User: The target is a glycosyl hydrolase from an unclassified Streptomyces.

Target sequence: MVAAAKAAAAAGTNYIGNDSLLGLGVMHIQDGVYTQGSYDAVLPADSYTNGVFGWANAAGWYLGPGYCSAQLRSDDGGVTWHPQNPNLGPGQHFIGSTTDYVVAMYRC

Starting minibinder: MTSFDVFALYSAKVEKLLAKLSKSKNRREKRAVLKKILKALKSFEAEMAKAVAAGSDPDAAEANLRLLFNRVKRASQARLEEILEAEQ

Folding the sequences together gives this model.
């Protein structure tokens, strides 16, 4: 429980988790600077931005042409998760800097 | 097997294992069932990867089920870790 308590104590942070089989384009925000392109990194399957990249804040994710996503939001550090409707299509999808998300991509 | 068939199979397996978990009476029984849940979810991931490599296209419903399965996986991992720590 120490790791979970430490993560909960990191106020002002969030993460994006990738529940897809494919890499997910993700956008970083650091010192108020957003990506200039479509995304800043590719988050591997079964990975989290705060894990593999060490990001304090994620700004959102990117879906290429032909891809959609289903997503869950957590406002309590991953204890409860809420589906976010509707599913999203191609493009950049921005989130709040302190709200956690998990995302599953599918072809559409 | 198509991606739909993989989801159908593993939804049934995971549902049965979750029911068994809710009926378990002690830490040893819970640990055994949690390990089976995690094994089933690992097999699901491998079979889904095969289905996609063979040309299946998971749809929106299957994406939502994947989100659910990963929540079950993470919860099962956490519960198993708690049990193993308590046994030190």
């Amino acid at each position: 429980m120490v790791a979970a308590a430490k993560a909960a104590a990191a106020a002002g942070t969030n993460y994006i988790g990738n529940d897809s089989l494919l890499g997910l384009g993700v956008m970083h925000i650091q010192d108020g600077v957003y990506t200039q392109g479509s995304y800043d990194a590719v988050l591997p399957a079964d990975s989290y931005t705060n894990g593999v990249f060490g990001w304090a804040n994620a700004a959102g994710w990117y879906l290429g042409p032909g891809y959609c996503s289903a997503q869950l939001r957590s406002d309590d550090g991953g204890v409860t998760w809420h589906p976010q409707n509707p599913n999203l299509g191609p493009g950049q999808h921005f989130i709040g800097s302190t709200t956690d998300y998990v995302v599953a991509m599918y072809r559409c | 097997m198509t991606s739909f068939d993989v989801f159908a199979l593993y939804s049934a397996k995971v549902e049965k294992l979750l029911a068994k978990l809710s009926k378990s009476k002690n830490r040893r029984e819970k640990r055994a069932v949690l390990k089976k849940i995690l094994k089933a979810l690992k097999s699901f991931e491998a079979e889904m990867a095969k289905a996609v490599a063979a040309g299946s296209d998971p749809d929106a419903a299957e994406a939502n089920l994947r989100l659910l399965f990963n929540r079950v996986k993470r919860a099962s991992q956490a519960r198993l870790e708690e049990i193993l720590e308590a046994e030190q």

All structures and outcomes discussed here are computational predictions about the binding interface, not measurements.

What happens with glutamine in place of the binder's Asn70?

Reply: Predicted binding is much weaker than for the starting design, which remains the reference. Asn70, on helix 3, hydrogen-bonds to target Asp19. Glutamine still touches Asp19 but bonds to target Asp46 instead, suggesting that an extra methylene carries the amide past its better partner.

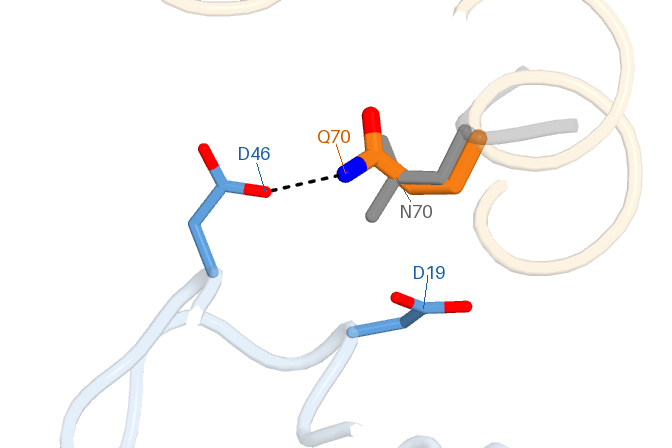
Glutamine in place of Asn70 near target Asp19 and Asp46, with the old side chain gray, the new one orange and target residues blue. These views use one predicted model apiece and draw its polar contacts as dashes; only those that persist from model to model count as bonds in the text.

User: What about valine in place of both Asp57 and Ala63, with lysine in place of Asn70?

Reply: The modelled interaction gets much weaker. In the reference, the binder's loop residue Asp57 forms a salt bridge with target Arg107, Ala63 rests against target Tyr106, and Asn70 bonds to target Asp19. Valine cannot keep that salt bridge, but the mutant has no reliable placement, and the edits' effects cannot be separated.

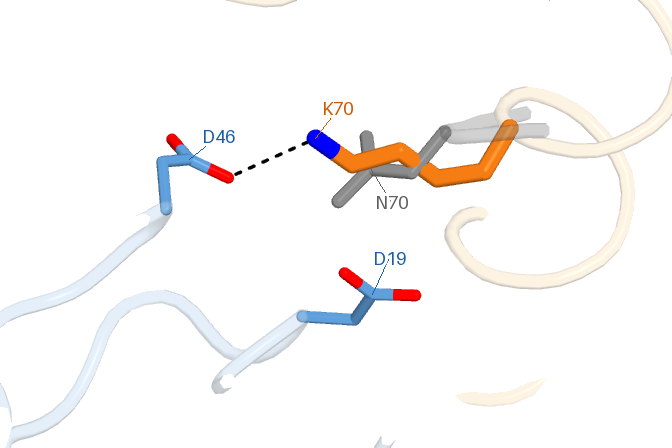
Lysine in place of Asn70, with target Asp19 and Asp46.

User: And glutamine in place of Leu67?

Reply: This mutant is predicted to bind far more weakly. Leu67 reaches from helix 3 into a largely hydrophobic target patch that includes Ala70, Leu72, Val102, Val103 and Ala104. Glutamine's contacts are uncertain, but burying a polar amide there probably costs hydrogen bonds to water without replacing them.

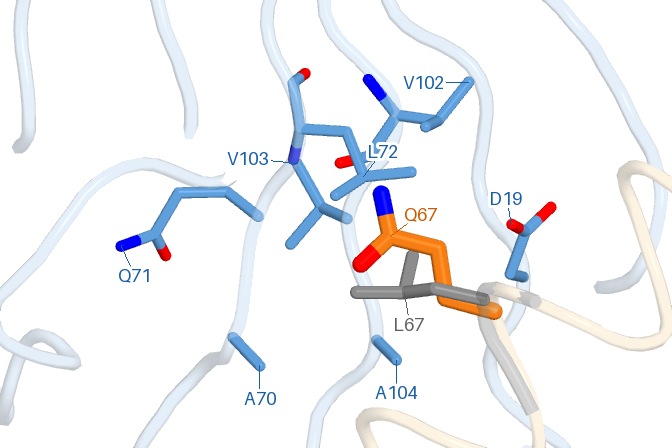
Glutamine in place of Leu67, overlaid on the reference pose, with target residues including Leu72 and Val102.

User: Suppose the binder has glycine in place of Asp59, alanine in place of Leu67 and lysine in place of Arg71.

Reply: That combination is predicted to be very harmful, and no dependable complex emerges. Asp59 only grazes target Tyr106, whereas Leu67 fills the hydrophobic patch and Arg71 pairs with target Asp19 and hydrogen-bonds to target Tyr48. Alanine may leave a gap, lysine offers fewer hydrogen bonds, and glycine can loosen a helix. Any of these could contribute.

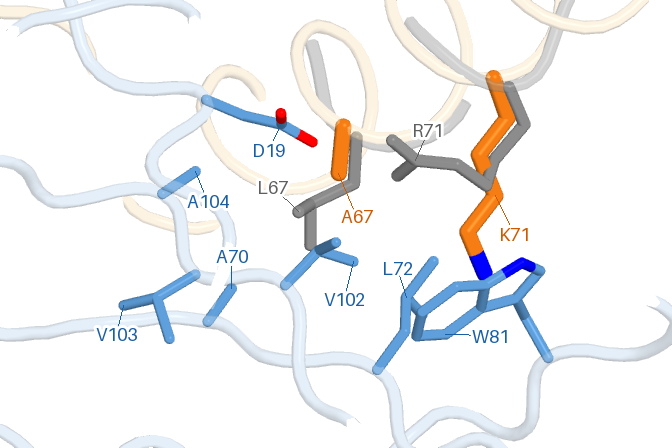
Lysine in place of Arg71 and alanine in place of Leu67, overlaid on the reference pose near target Asp19, Leu72 and Trp81.

User: How does phenylalanine in place of Leu67 fare?

Reply: Predicted binding is much weaker, and the binder's position is uncertain. Phenylalanine is hydrophobic too, so the patch around target Leu72 and Val102 seems to need leucine's size and shape as well as its nonpolar character.

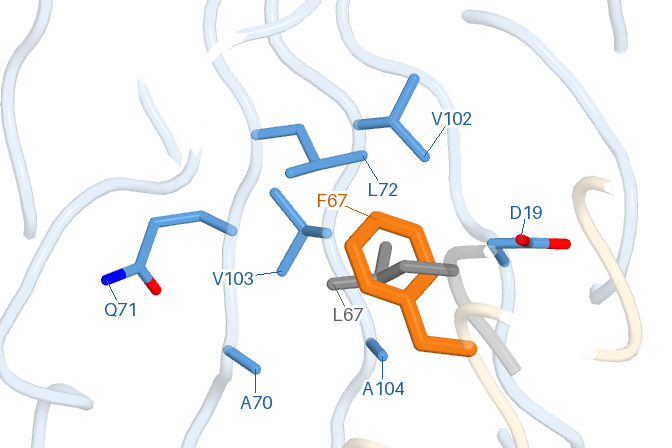
Phenylalanine in place of Leu67, with target residues including Ala70, Leu72 and Val102.

User: What does aspartate in place of Asn70 do?

Reply: It is predicted to be very harmful. The new contacts cannot be trusted, but aspartate keeps asparagine's size while losing its hydrogen-bond donor. Its negative charge would plausibly repel target Asp19, the former partner.

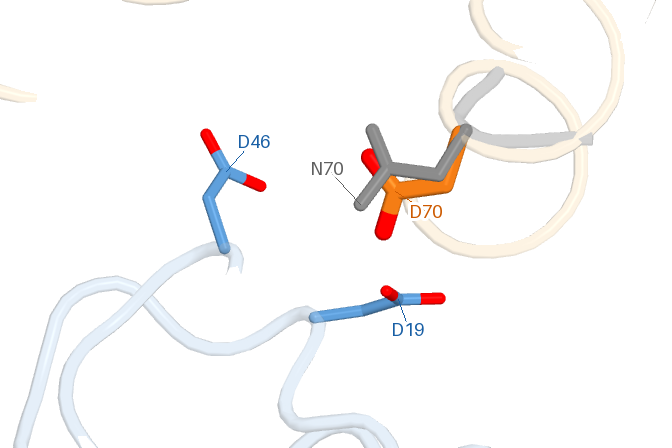
Aspartate in place of Asn70, overlaid on the reference pose beside target Asp19 and Asp46.

User: How about glutamate in place of both Asp57 and Ala63, plus tyrosine in place of Asp59?

Reply: The mutant is predicted to bind much more weakly, with no well-defined docking. In the reference these positions face target Tyr106 and Arg107. Glutamate may be too large and charged for the space Ala63 occupies, though the other edits could matter as much.

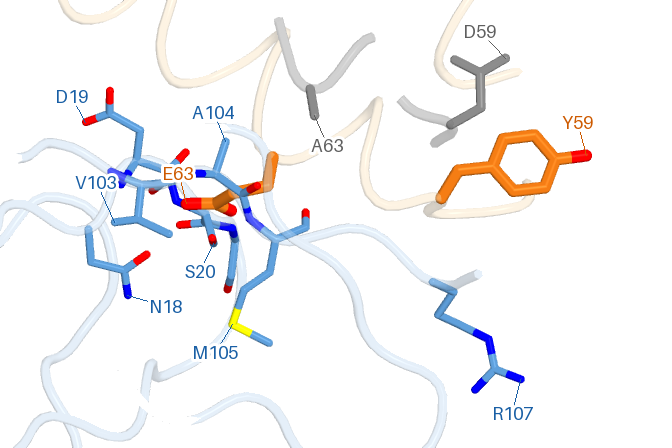
Glutamate in place of Ala63 and tyrosine in place of Asp59, overlaid on the reference pose near target Asp19, Leu21, Ala104 and Arg107.

User: And lysine in place of Asn70 on its own?

Reply: The modelled interaction gets far weaker. A positive charge might seem suited to target Asp19, yet no reliable arrangement appears. Taken with glutamine and aspartate, this suggests that the site favors a short, neutral amide.

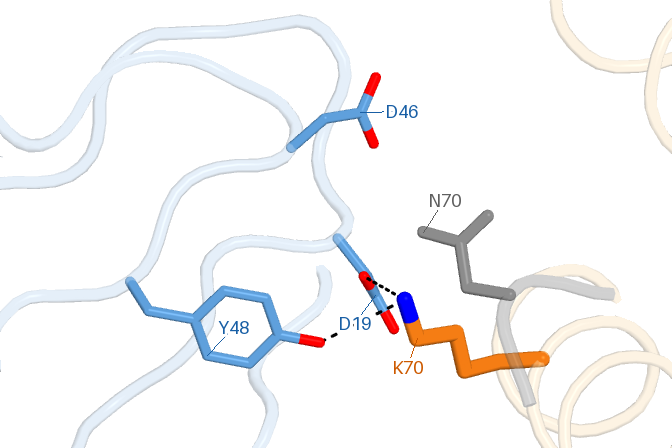
Lysine in place of Asn70, with target Asp19, Asp46 and Tyr48.

User: What about glutamine in place of Ala8?

Reply: Predicted binding is stronger, and this mutant becomes the reference. Neither side chain at this helix 1 position makes lasting contact with the target. Elsewhere, binder Ala63 gains contact with target Ala104, so the benefit may be indirect.

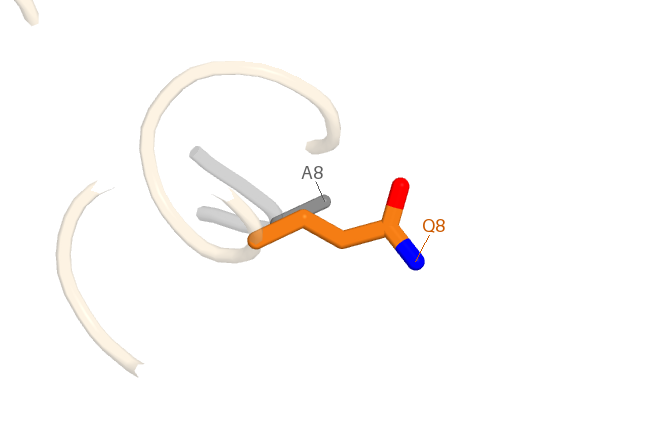
Glutamine in place of Ala8, with no target residue close enough to draw.

User: What comes of valine in place of Leu67, glutamate in place of Arg71 and valine in place of Ala78?

Reply: Together they are predicted to be very harmful, leaving the binding geometry unresolved. Valine has less reach into the hydrophobic patch than leucine, glutamate reverses a charge near target Asp19, and position 78 gains bulk where alanine touches target Val2. No single edit can be blamed.

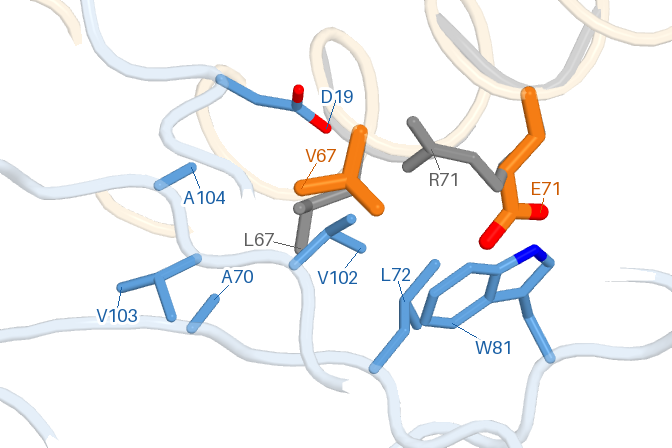
Valine in place of Leu67 and glutamate in place of Arg71, overlaid on the reference pose near target Asp19, Leu72 and Trp81.

User: And lysine in place of Leu38?

Reply: This mutant is predicted to bind much more tightly and becomes the reference, keeping Gln8. Position 38, on helix 2, has no consistent target contact before or after, but the binder shifts. Its Phe4 now lies against target Pro83, Gln84 and Asn85, while its Val52, Asp57 and Ala63 lose contact with target Leu21, Arg107 and Ala104, respectively. The new helix 1 packing may account for the gain, although the contacts do not show why lysine prompts the shift.

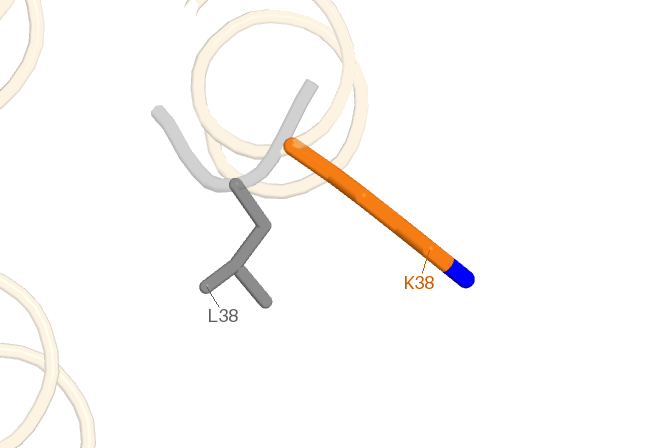
Lysine in place of Leu38, with the old binder overlaid on the new pose and no target residue close enough to draw.

User: What happens with leucine in place of Phe7?

Reply: The edit is predicted to be harmless, and the reference stays. Phe7, on helix 1, touches target Leu72 and Pro83, and the smaller leucine keeps only Pro83. Binder Glu15 gains a hydrogen bond to the backbone of target Trp81, which may offset the loss.

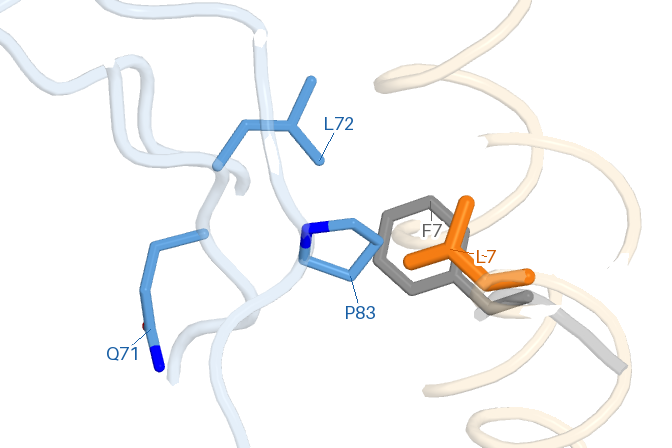
Leucine in place of Phe7, with target Gln71, Leu72 and Pro83.

User: How about glutamate in place of Ala60?

Reply: Predicted binding is about the same, so the edit is not kept. Glutamate preserves the contact with target Tyr106 and reaches far enough to hydrogen-bond to target Asn87. Binder Glu15 also bonds to the backbone of target Trp81, but Asn70 loses its bond to target Asp19. The gains and loss may cancel.

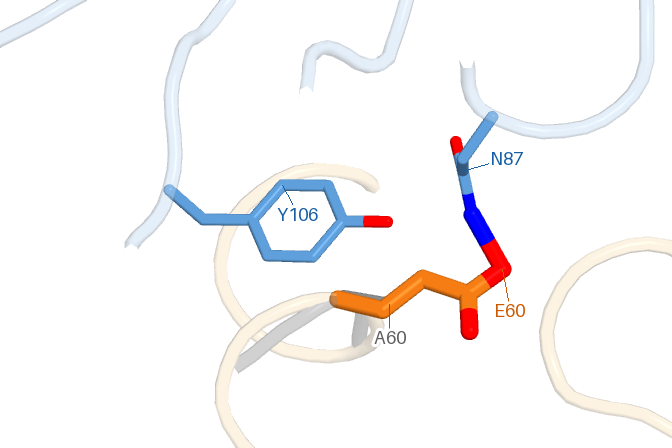
Glutamate in place of Ala60, with target Asn87 and Tyr106.

User: What if leucine in place of Phe7 comes with glutamate in place of both Ala60 and Ala78?

Reply: The modelled interaction is essentially unchanged, and the reference stands. Leu7 again gives up target Leu72, Glu60 bonds to target Asn87, and position 78 has no stable partner either way. Binder Glu15 trades packing against target Trp81 for a bond to its backbone, and Ala63 regains target Ala104, with no apparent net benefit.

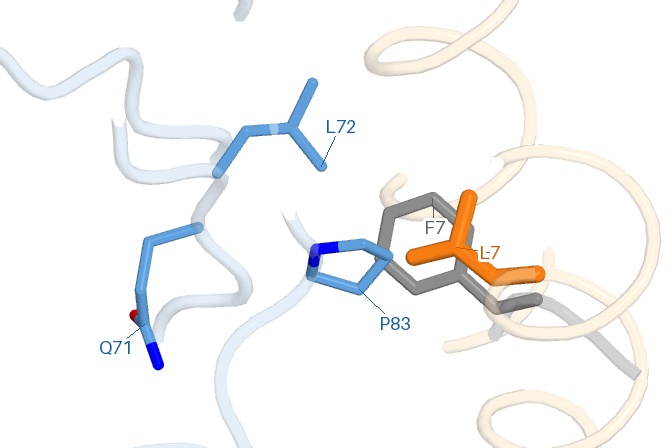
Leucine in place of Phe7 in the combined mutant, with target Gln71, Leu72 and Pro83.

User: And glutamate in place of Ala12?

Reply: It is predicted to be harmless, but is not carried forward. This helix 1 position makes no persistent target contact with either side chain, which probably explains why it tolerates a charge.

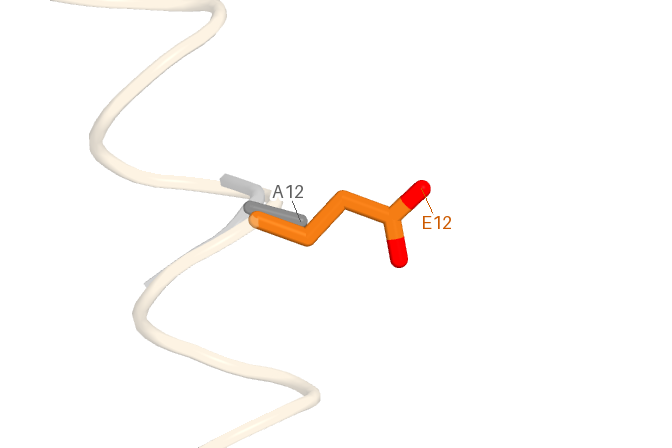
Glutamate in place of Ala12, with no target residue close enough to draw.

User: What does arginine in place of Asp59 do?

Reply: Predicted binding hardly changes, leaving the reference as it is. Arginine keeps the contact with target Tyr106 and adds target Arg107, while binder Glu15 bonds to the backbone of target Trp81. Bringing positive charges together may offset the added contact.

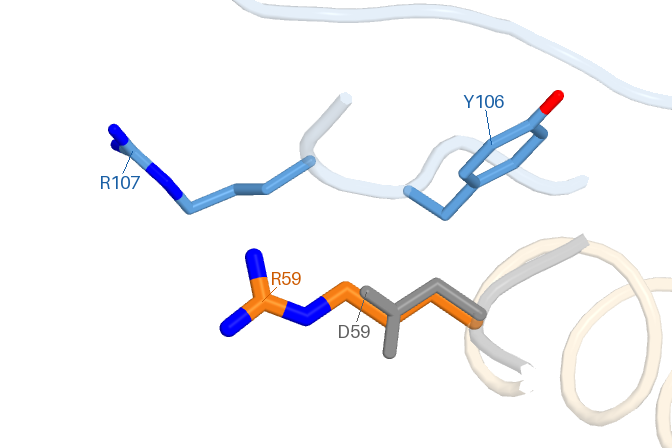
Arginine in place of Asp59, with target Tyr106 and Arg107.

User: What about lysine in place of both Ala19 and Gln77, with aspartate in place of Asn64?

Reply: The modelled interaction gets stronger, making this the reference. Binder positions 19 and 77 have no regular target contact before or after, and position 64 only brushes target Ala70 in both forms. Binder Glu15 loses its packing against target Trp81. These contacts do not explain the gain, and no edit can be credited individually.

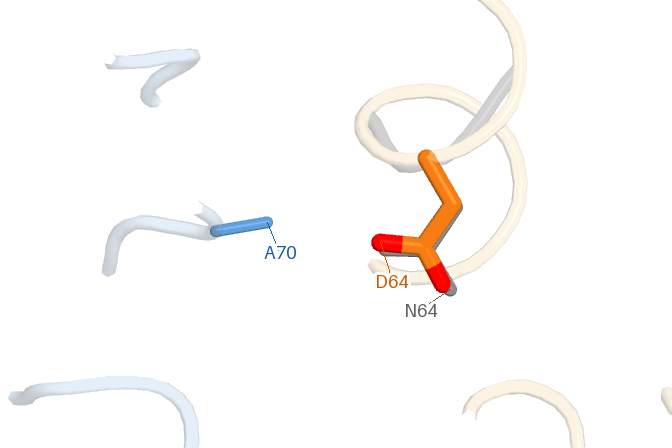
Aspartate in place of Asn64, with target Ala70.

User: Which design is best overall, and what does this target want from a binder?

Reply: The best carries Gln8, Lys19, Lys38, Asp64 and Lys77, and is predicted to bind far more tightly than the start: MTSFDVFQLYSAKVEKLLKKLSKSKNRREKRAVLKKIKKALKSFEAEMAKAVAAGSDPDAAEADLRLLFNRVKRASKARLEEILEAEQ

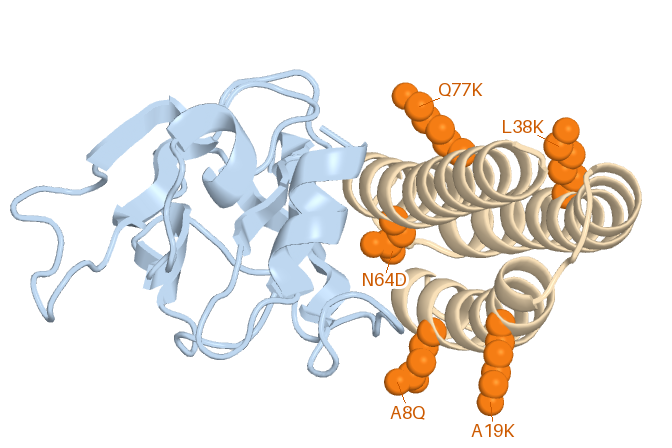
The whole final complex, with the target pale blue, the binder pale orange and side chains that differ from the start as orange spheres.

The predictions favor an interface centred on binder helix 3, with leucine at 67 in the hydrophobic patch and asparagine at 70 bonding to target Asp19. In the final pose, Arg74 forms a salt bridge with that aspartate and hydrogen-bonds to target Tyr48, while Arg71 lies against target Trp81 and bonds to the backbone of target Val79. Neither arginine is edited alone, so their importance is inferred.

On helix 1, Phe4 and Phe7 supply hydrophobic packing around target Pro83, and leucine is tolerated at 7. Binder positions 59 and 60, beside target Tyr106, accept arginine and glutamate, respectively.

The predictions argue against glutamine or phenylalanine at 67, and against longer or charged side chains at 70. They favor preserving that core and varying positions with little or no direct target contact, where every retained edit lies.